The target is a bacterial acetyl-CoA carboxylase, possibly a single domain of it: MATVKASMAGTVWKIVVAEGEQVTAGQDVAILESMKMEIPIAAEEDGVVTKIIANEGDFINVDDDILEIE

The starting binder was a 117-residue nanobody: EVQLVESGGGLVQTGGSLRLSCTASGSISSFKIMGWYRQVPGTQYELVAGILSSGSTRYEDSVKGRFTISRDNAKNTLYLQMNSLKPEDTGMYYCAGRIEYSSSESWGQGTQVTVSS

Predicted complex (target, then binder):
């Protein structure tokens, strides 16, 4: 199990994958907004999205969990 | 603490050009986000142009096609080329950015751009 975490504080603008979806390393799974810029967050490992933790519109801090992959 | 210092502002006539420069005391390659912001009086700063470490850029609609943001990591400098300037572009322009995993934003003190008719 791997957890995708925020690399930057901001607002969760989009979660671009769904629970049950297969992802590959380097694939964008979320987009944050910081300083009016869109910041893609990528999976670091291949796997299946098992849980989406952060929701669109949430404020999120550095190292907060966004979603889990198995 | 990384300091950002803007230069290149000034008075220019409508249709003219200016090139803003922003020099960092530390390495600008560490910034995930860098950009040029201008303040509308009494409100929050507006993004004029931004650039990510990936090279992706974003521009305010009113400046698209006229302004170009660029970054020269070797010279440790962020640029804003402003062409076809209009009186509406008048304002205080700030260089700003955020380093990945930093809790804070870095902001310059600003450079005034004034466009006369």
């Amino acid at each position: 199990m791997a957890t995708v975490k925020a690399s930057m504080a901001g607002t969760v603008w989009k979660i671009v994958v769904a629970e049950g979806e297969q992802v590959t390393a380097g694939q964008d799974v979320a987009i944050l907004e910081s300083m009016k810029m869109e910041i893609p967050i990528a999976a670091e490992e291949d796997g299946v999205v098992t849980k989406i933790i952060a929701n669109e519109g949430d404020f999120i801090n550095v190292d907060d969990d966004i979603l889990e992959i198995e | 603490e990384v300091q950002l210092v803007e230069s290149g502002g000034g008075l220019v006539q409508t249709g003219g050009s200016l090139r803003l420069s922003c020099t960092a005391s530390g390495s600008i390659s560490s910034f995930k986000i860098m950009g040029w912001y201008r303040q509308v009086p009494g409100t929050q700063y507006e993004l004029v142009a931004g650039i990510l470490s990936s090279g992706s850029t974003r521009y305010e609609d009113s400046v698209k096609g006229r302004f170009t943001i660029s970054r020269d990591n070797a010279k440790n400098t962020l640029y804003l080329q402003m062409n076809s300037l209009k009186p509406e572009d008048t304002g205080m322009y700030y260089c700003a950015g955020r380093i990945e995993y930093s809790s804070s934003e870095s902001w310059g003190q600003g450079t005034q751009v004034t466009v006369s008719s």

The site comprised target strand residues Ser34, Met37, Glu38 and Ile39, and loop residues Ala6, Ser7, Met8, Ala9, Met35, Lys36, Val62 and Asp63. Its methionines offered a flexible, nonpolar surface, bordered by polar side chains and backbone groups. The nanobody met it with all three CDR loops and part of its framework.

Numbering runs sequentially along each chain rather than following an antibody scheme. All structures and binding effects described here come from prediction, not measurement.

## Variant 1: positions 51 and 52

Ile51→Tyr and Leu52→Ser, both in CDR2, were predicted to impair binding severely. Leu52 had rested against target Met37 and Ile39, while Ile51 only grazed Met37. The variant could not be placed reliably on the target. Serine may have removed useful nonpolar surface, or tyrosine may have distorted the loop.

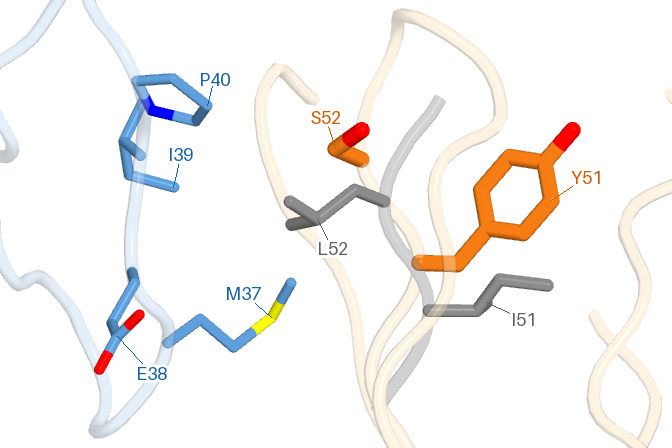
Leu52→Ser and Ile51→Tyr near target Met37, Glu38 and Ile39, with old side chains gray, new ones orange and target residues blue. Throughout, dashed lines are the polar contacts of just the one model drawn; the description keeps to bonds found in a majority of the models.

## Variant 2: position 50

With Gly50→Met in CDR2, computed binding went down sharply. The glycine had been in marginal contact with target Met37, and no dependable complex emerged with methionine. There may have been no room for a side chain.

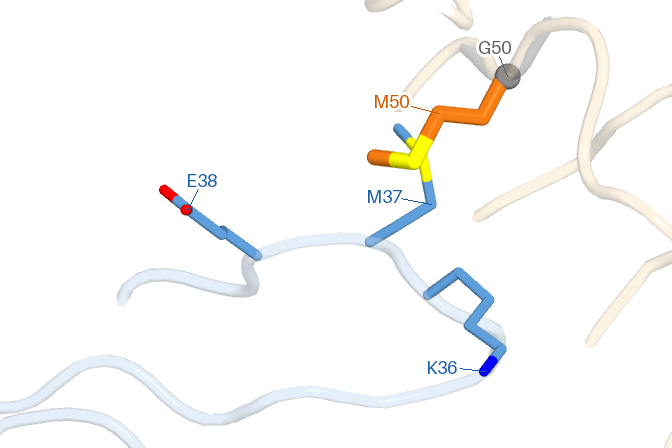
Gly50→Met, laid onto the earlier design's pose, near target Lys36, Met37 and Glu38.

## Variant 3: positions 50 and 100

Gly50→Met combined with Glu100→Asn in CDR3 ranked far lower than the starting design. Glu100 had lain against target Ser7 and hydrogen-bonded to it. The binding mode was again uncertain, and since Gly50→Met had done that alone, little could be learned about the asparagine.

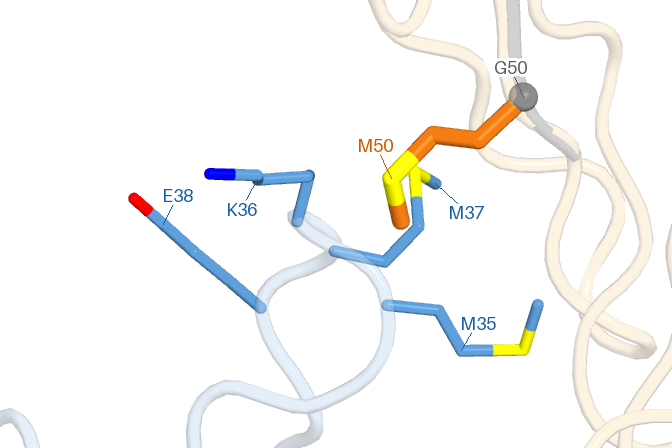
Gly50→Met, laid onto the earlier design's pose, with target Met35 through Glu38.

## Variant 4: positions 96 and 99

Predicted binding was reduced by Ala96→Met and Ile99→Phe in CDR3. Met96 settled against target Met35, which alanine had only brushed, and Phe99 stayed as peripheral to target Met8 as isoleucine had been. The contacts did not explain the decline.

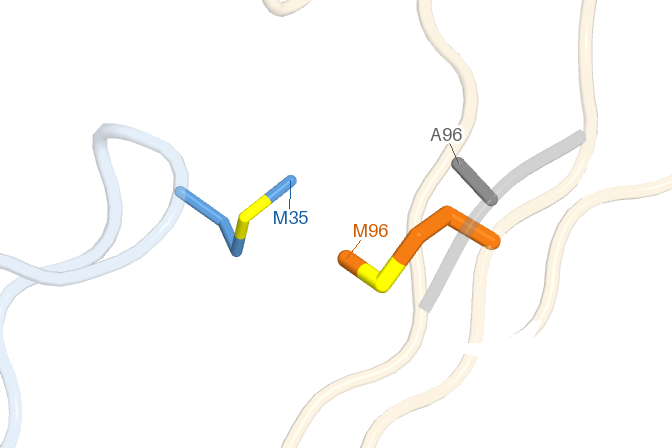
Ala96→Met beside target Met35.

## Variant 5: positions 52 and 98

The variant carrying Leu52→Phe in CDR2 and Arg98→Lys in CDR3 was predicted to bind more weakly. Leu52 had covered target Met37 and Ile39, and Arg98 had leaned on target Met8. Although the swaps preserved nonpolar character and positive charge respectively, the complex could not be modelled with confidence, and neither could be singled out.

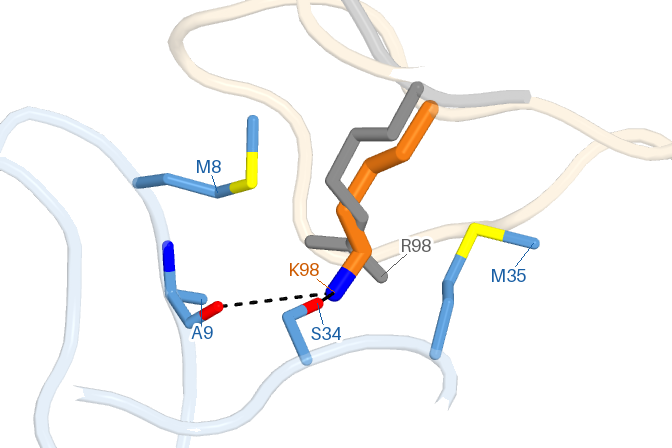
Arg98→Lys near target Met8, Ala9, Ser34 and Met35.

## Variant 6: positions 98 and 100

Arg98→Asn with Glu100→Tyr ranked lower. Asn98 still touched target Met8 and Tyr100 still touched target Ser7, but the hydrogen bond from position 100 to Ser7 was gone. So was the backbone-to-backbone bond between binder Tyr101 and that serine. CDR3 had probably lost some of its polar anchoring.

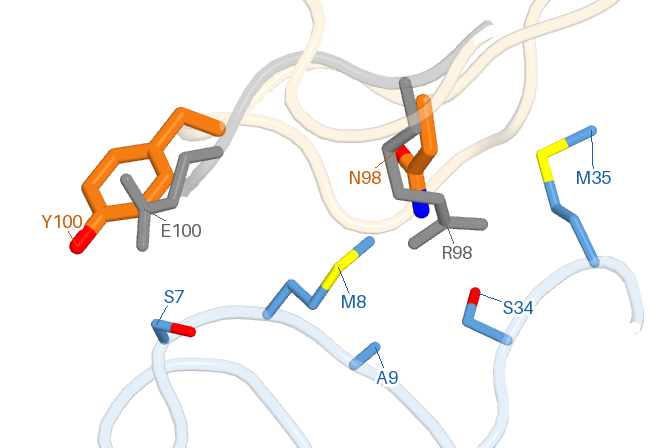
Arg98→Asn and Glu100→Tyr near target Ser7, Met8 and Ala9.

## Variant 7: position 33

Ile33→Glu in CDR1 was predicted to impair binding greatly. The isoleucine had nestled among target Met8, Ser34, Met35, Met37 and Ile39, and glutamate gave no trustworthy binding mode. Burying a carboxylate in such nonpolar surroundings would likely cost hydration with little in return.

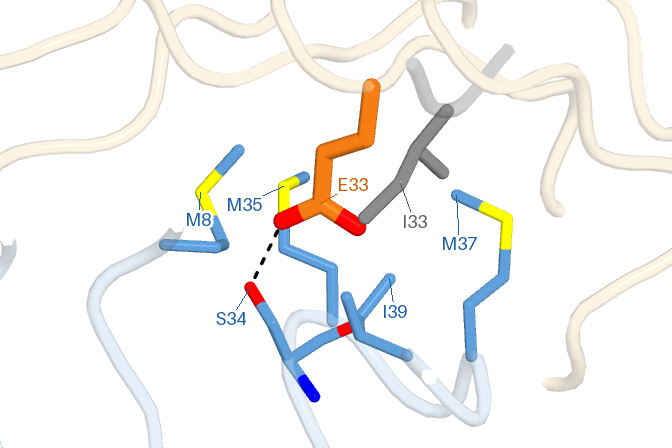
Ile33→Glu amid target Met8, Ser34, Met35, Met37 and Ile39.

## Variant 8: position 33

Computed binding went far down with Ile33→Thr, and the nanobody's placement became uncertain. Threonine is uncharged and keeps isoleucine's β-branch, but it is shorter and carries a hydroxyl. Avoiding charge was apparently not enough among the target's methionines.

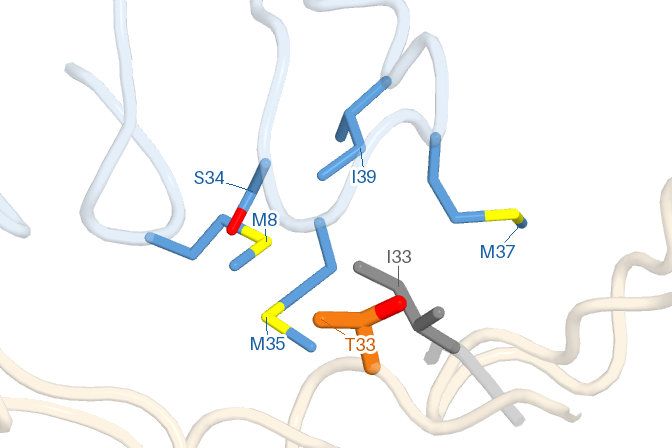
Ile33→Thr with target Met8, Met35, Met37 and Ile39.

## Variant 9: positions 33 and 101

Ile33→His together with Tyr101→Arg in CDR3 ranked lower. The nanobody adopted a different orientation, with His33 against target Thr11 and Phe59 instead of the methionine patch. Tyr101 had contacted target Ser7 and Val62 and shared a backbone hydrogen bond with Ser7, whereas Arg101 found no lasting partner. Either swap could have driven the move.

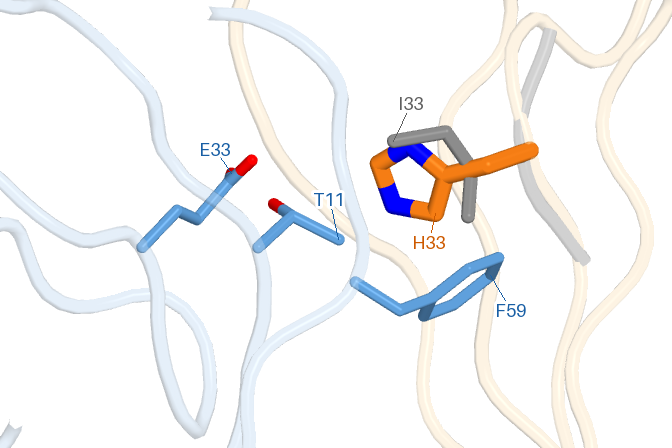
Ile33→His near target Thr11, Glu33 and Phe59, with the old binder laid onto the new pose.

## Variant 10: position 50

Predicted binding was much reduced by Gly50→Asp. As with methionine, replacing the glycine next to target Met37 left no well-defined complex. That such different side chains fared alike suggested a need for glycine's small size or backbone freedom.

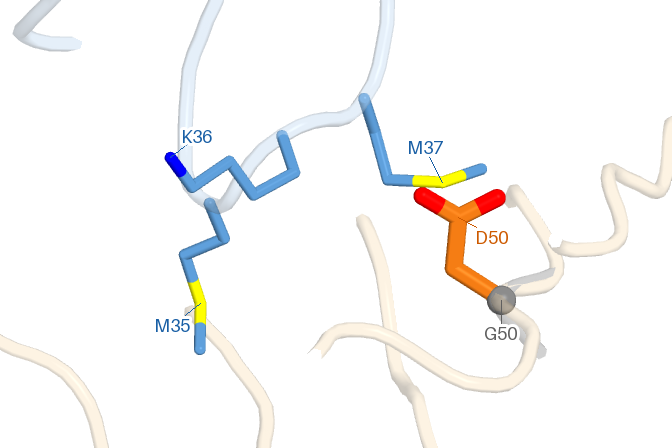
Gly50→Asp, laid onto the earlier design's pose, near target Met35, Lys36 and Met37.

## Variant 11: positions 52 and 58

Leu52→Trp and Arg58→Lys in CDR2 were predicted to improve binding. Trp52 kept leucine's contact with target Met37, traded Ile39 for Glu38, and hydrogen-bonded to the Glu38 backbone. Lys58 retained arginine's bond to the target Lys36 backbone but no longer lay against Met37, and binder Ile33 lost touch with target Met8.

An indole offers both a broad nonpolar face and an NH donor, which plausibly suited this strand, though the gain belonged to the pair. Both swaps were carried forward into the best design so far.

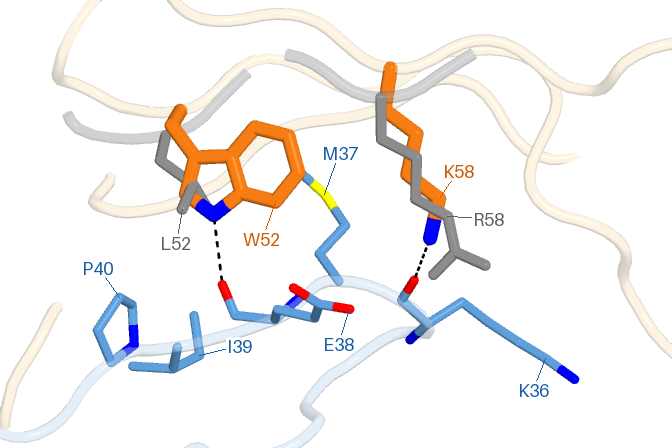
Leu52→Trp and Arg58→Lys along target Lys36 through Pro40.

## Variant 12: position 33

Ile33→Val ranked lower than the new best design so far. Valine still reached target Met37 and Ile39 but lost isoleucine's contacts with Ser34 and Met35. It is just one methylene smaller, so reach seemed to matter here as well as nonpolar character.

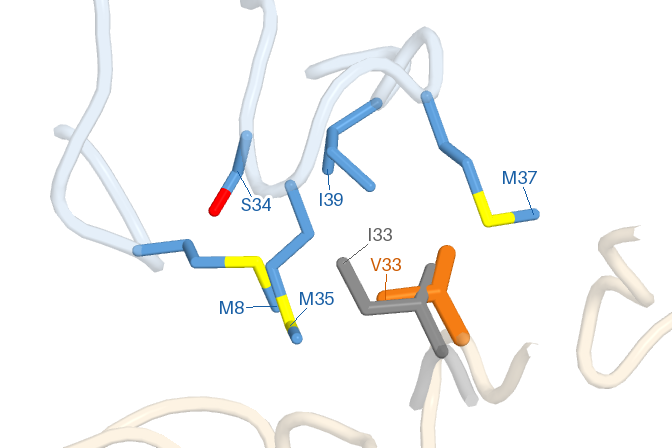
Ile33→Val near target Ser34, Met35, Met37 and Ile39.

## Variant 13: positions 53 and 101

Ser53→Asp in CDR2 and Tyr101→Gly sent computed binding down. Neither residue at position 53 engaged the target consistently. Gly101 preserved the backbone bond with target Ser7 but lost the tyrosine's packing against Ser7 and Val62, and binder Glu100 lost its hydrogen bond to Ser7. The ring may have helped steady this loop, although the aspartate could also have contributed to the decline.

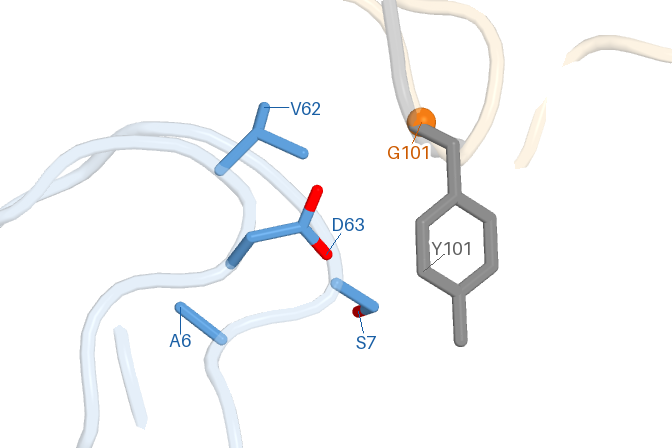
Tyr101→Gly near target Ala6, Ser7, Val62 and Asp63.

## Variant 14: positions 52 and 101

With Trp52→Arg and Tyr101→Glu, the nanobody was predicted to bind far more weakly. Charged side chains replaced the rings that had met target Met37 and Glu38 on one side and Ser7 and Val62 on the other. No credible complex resulted, so the damage could not be apportioned.

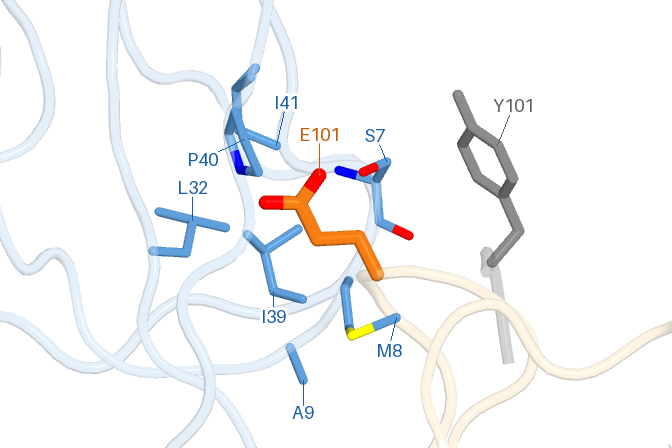
Tyr101→Glu, laid onto the earlier design's pose, with target Ser7, Met8, Ala9 and Ile39.

## Variant 15: position 33

Ile33→Ser ranked far lower, and its binding mode was unresolved. A small polar side chain presumably could not fill the space that isoleucine occupied among target Ser34, Met35, Met37 and Ile39, consistent with the threonine and valine results.

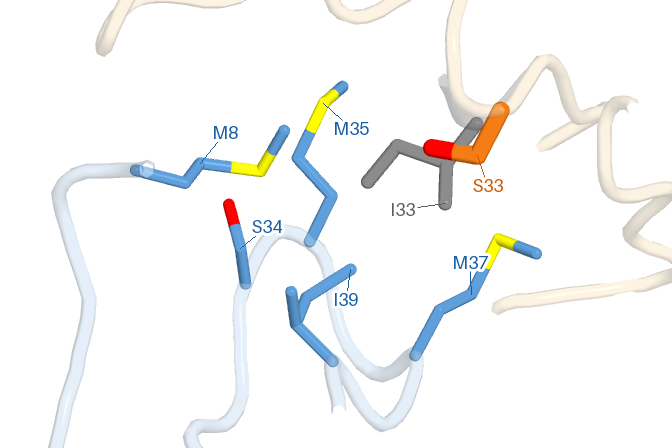
Ile33→Ser, laid onto the earlier design's pose, amid target Ser34, Met35, Met37 and Ile39.

## Variant 16: position 98

Predicted binding was improved by Arg98→Tyr. In the best design so far, arginine had lain against target Met8 and hydrogen-bonded to Ser34. Tyrosine gave up that bond but kept Met8, added contact with Met35, and hydrogen-bonded to the target Ala9 backbone.

Aromatic rings pair well with methionine side chains, and the hydroxyl supplies a polar tip, a combination that probably suited this spot. Made alone, the swap could be credited with the gain, and it was carried forward alongside Trp52 and Lys58.

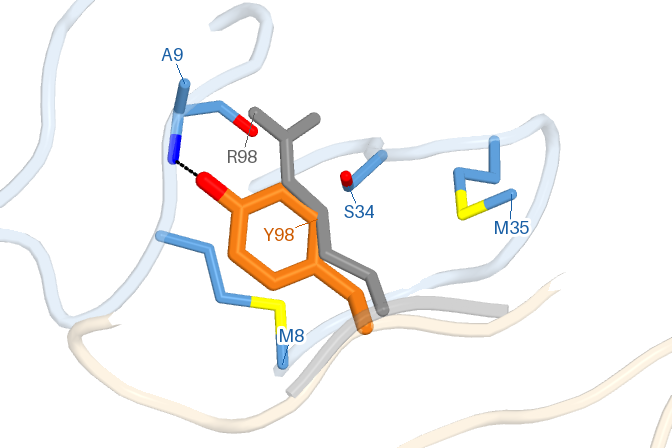
Arg98→Tyr with target Met8, Ala9, Ser34 and Met35.

## Variant 17: position 96

Ala96→Trp was predicted to impair binding heavily. Alanine had only skimmed target Met35, and with tryptophan the nanobody had no reliable placement. Together with the earlier variant containing Met96, this suggested limited room for bulk.

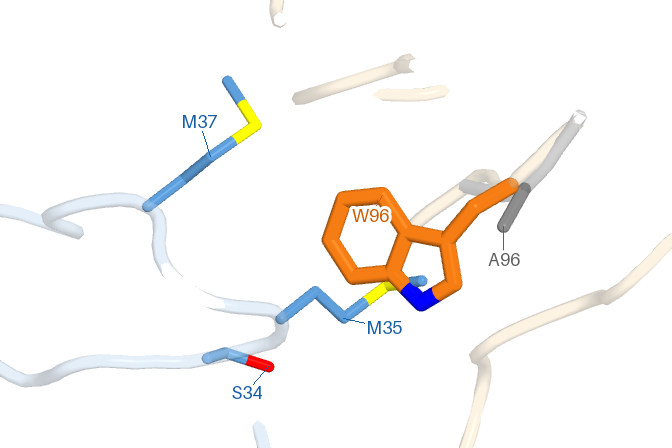
Ala96→Trp, laid onto the earlier design's pose, near target Ser34, Met35 and Met37.

## Variant 18: positions 52 and 58

Trp52→Leu and Lys58→Arg, which restored the original CDR2 while keeping Tyr98, ranked lower. Leu52 regained target Ile39, Arg58 regained target Met37, and binder Ile33 again reached target Met8. However, the contact and backbone bond with target Glu38 disappeared, and binder Tyr98 lost target Met35. The recovered contacts apparently did not compensate, so Trp52 and Lys58 stayed.

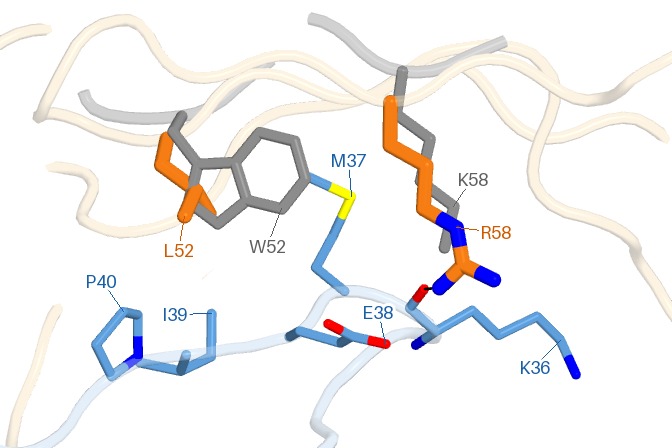
Trp52→Leu and Lys58→Arg along target Lys36 through Pro40.

## The resulting design

The best design overall was variant 16, carrying Leu52→Trp, Arg58→Lys and Arg98→Tyr: EVQLVESGGGLVQTGGSLRLSCTASGSISSFKIMGWYRQVPGTQYELVAGIWSSGSTKYEDSVKGRFTISRDNAKNTLYLQMNSLKPEDTGMYYCAGYIEYSSSESWGQGTQVTVSS

It ranked far higher than the starting nanobody, though its interface was predicted with only moderate confidence.

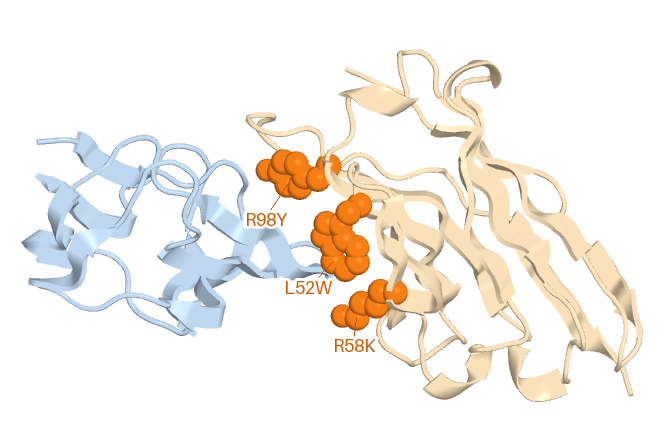
The whole final complex, with the target pale blue, the binder pale orange and the side chains that differ from the start as orange spheres.

## What this target wants

The predictions favored nonpolar coverage of the target's methionines, edged with hydrogen bonds to its backbone. Binder position 33 wanted isoleucine, against target Met35, Met37 and Ile39. Position 98 favored tyrosine, spanning target Met8 and Met35 and bonding to Ala9. Trp52 and Lys58 were favored as a pair, bonding to the backbone at target Glu38 and Lys36. Glu100 and Tyr101 held target Ser7, with the tyrosine also covering Val62, and appeared worth keeping, though they were only changed alongside other positions.

The remaining contacts were never varied. Binder Tyr37, Glu105 and Trp107 surrounded target Met35, with Tyr37 bonding to its backbone, while binder Lys32 met target Met8 and binder Leu47 met target Lys36.

The predictions argued against shorter, polar or charged residues at binder position 33, against replacing Gly50, and against bulk at position 96. Enlarging residues that only grazed the target brought no predicted gain. The favored designs instead changed positions already engaged, and brought in rings able both to pack and to hydrogen-bond.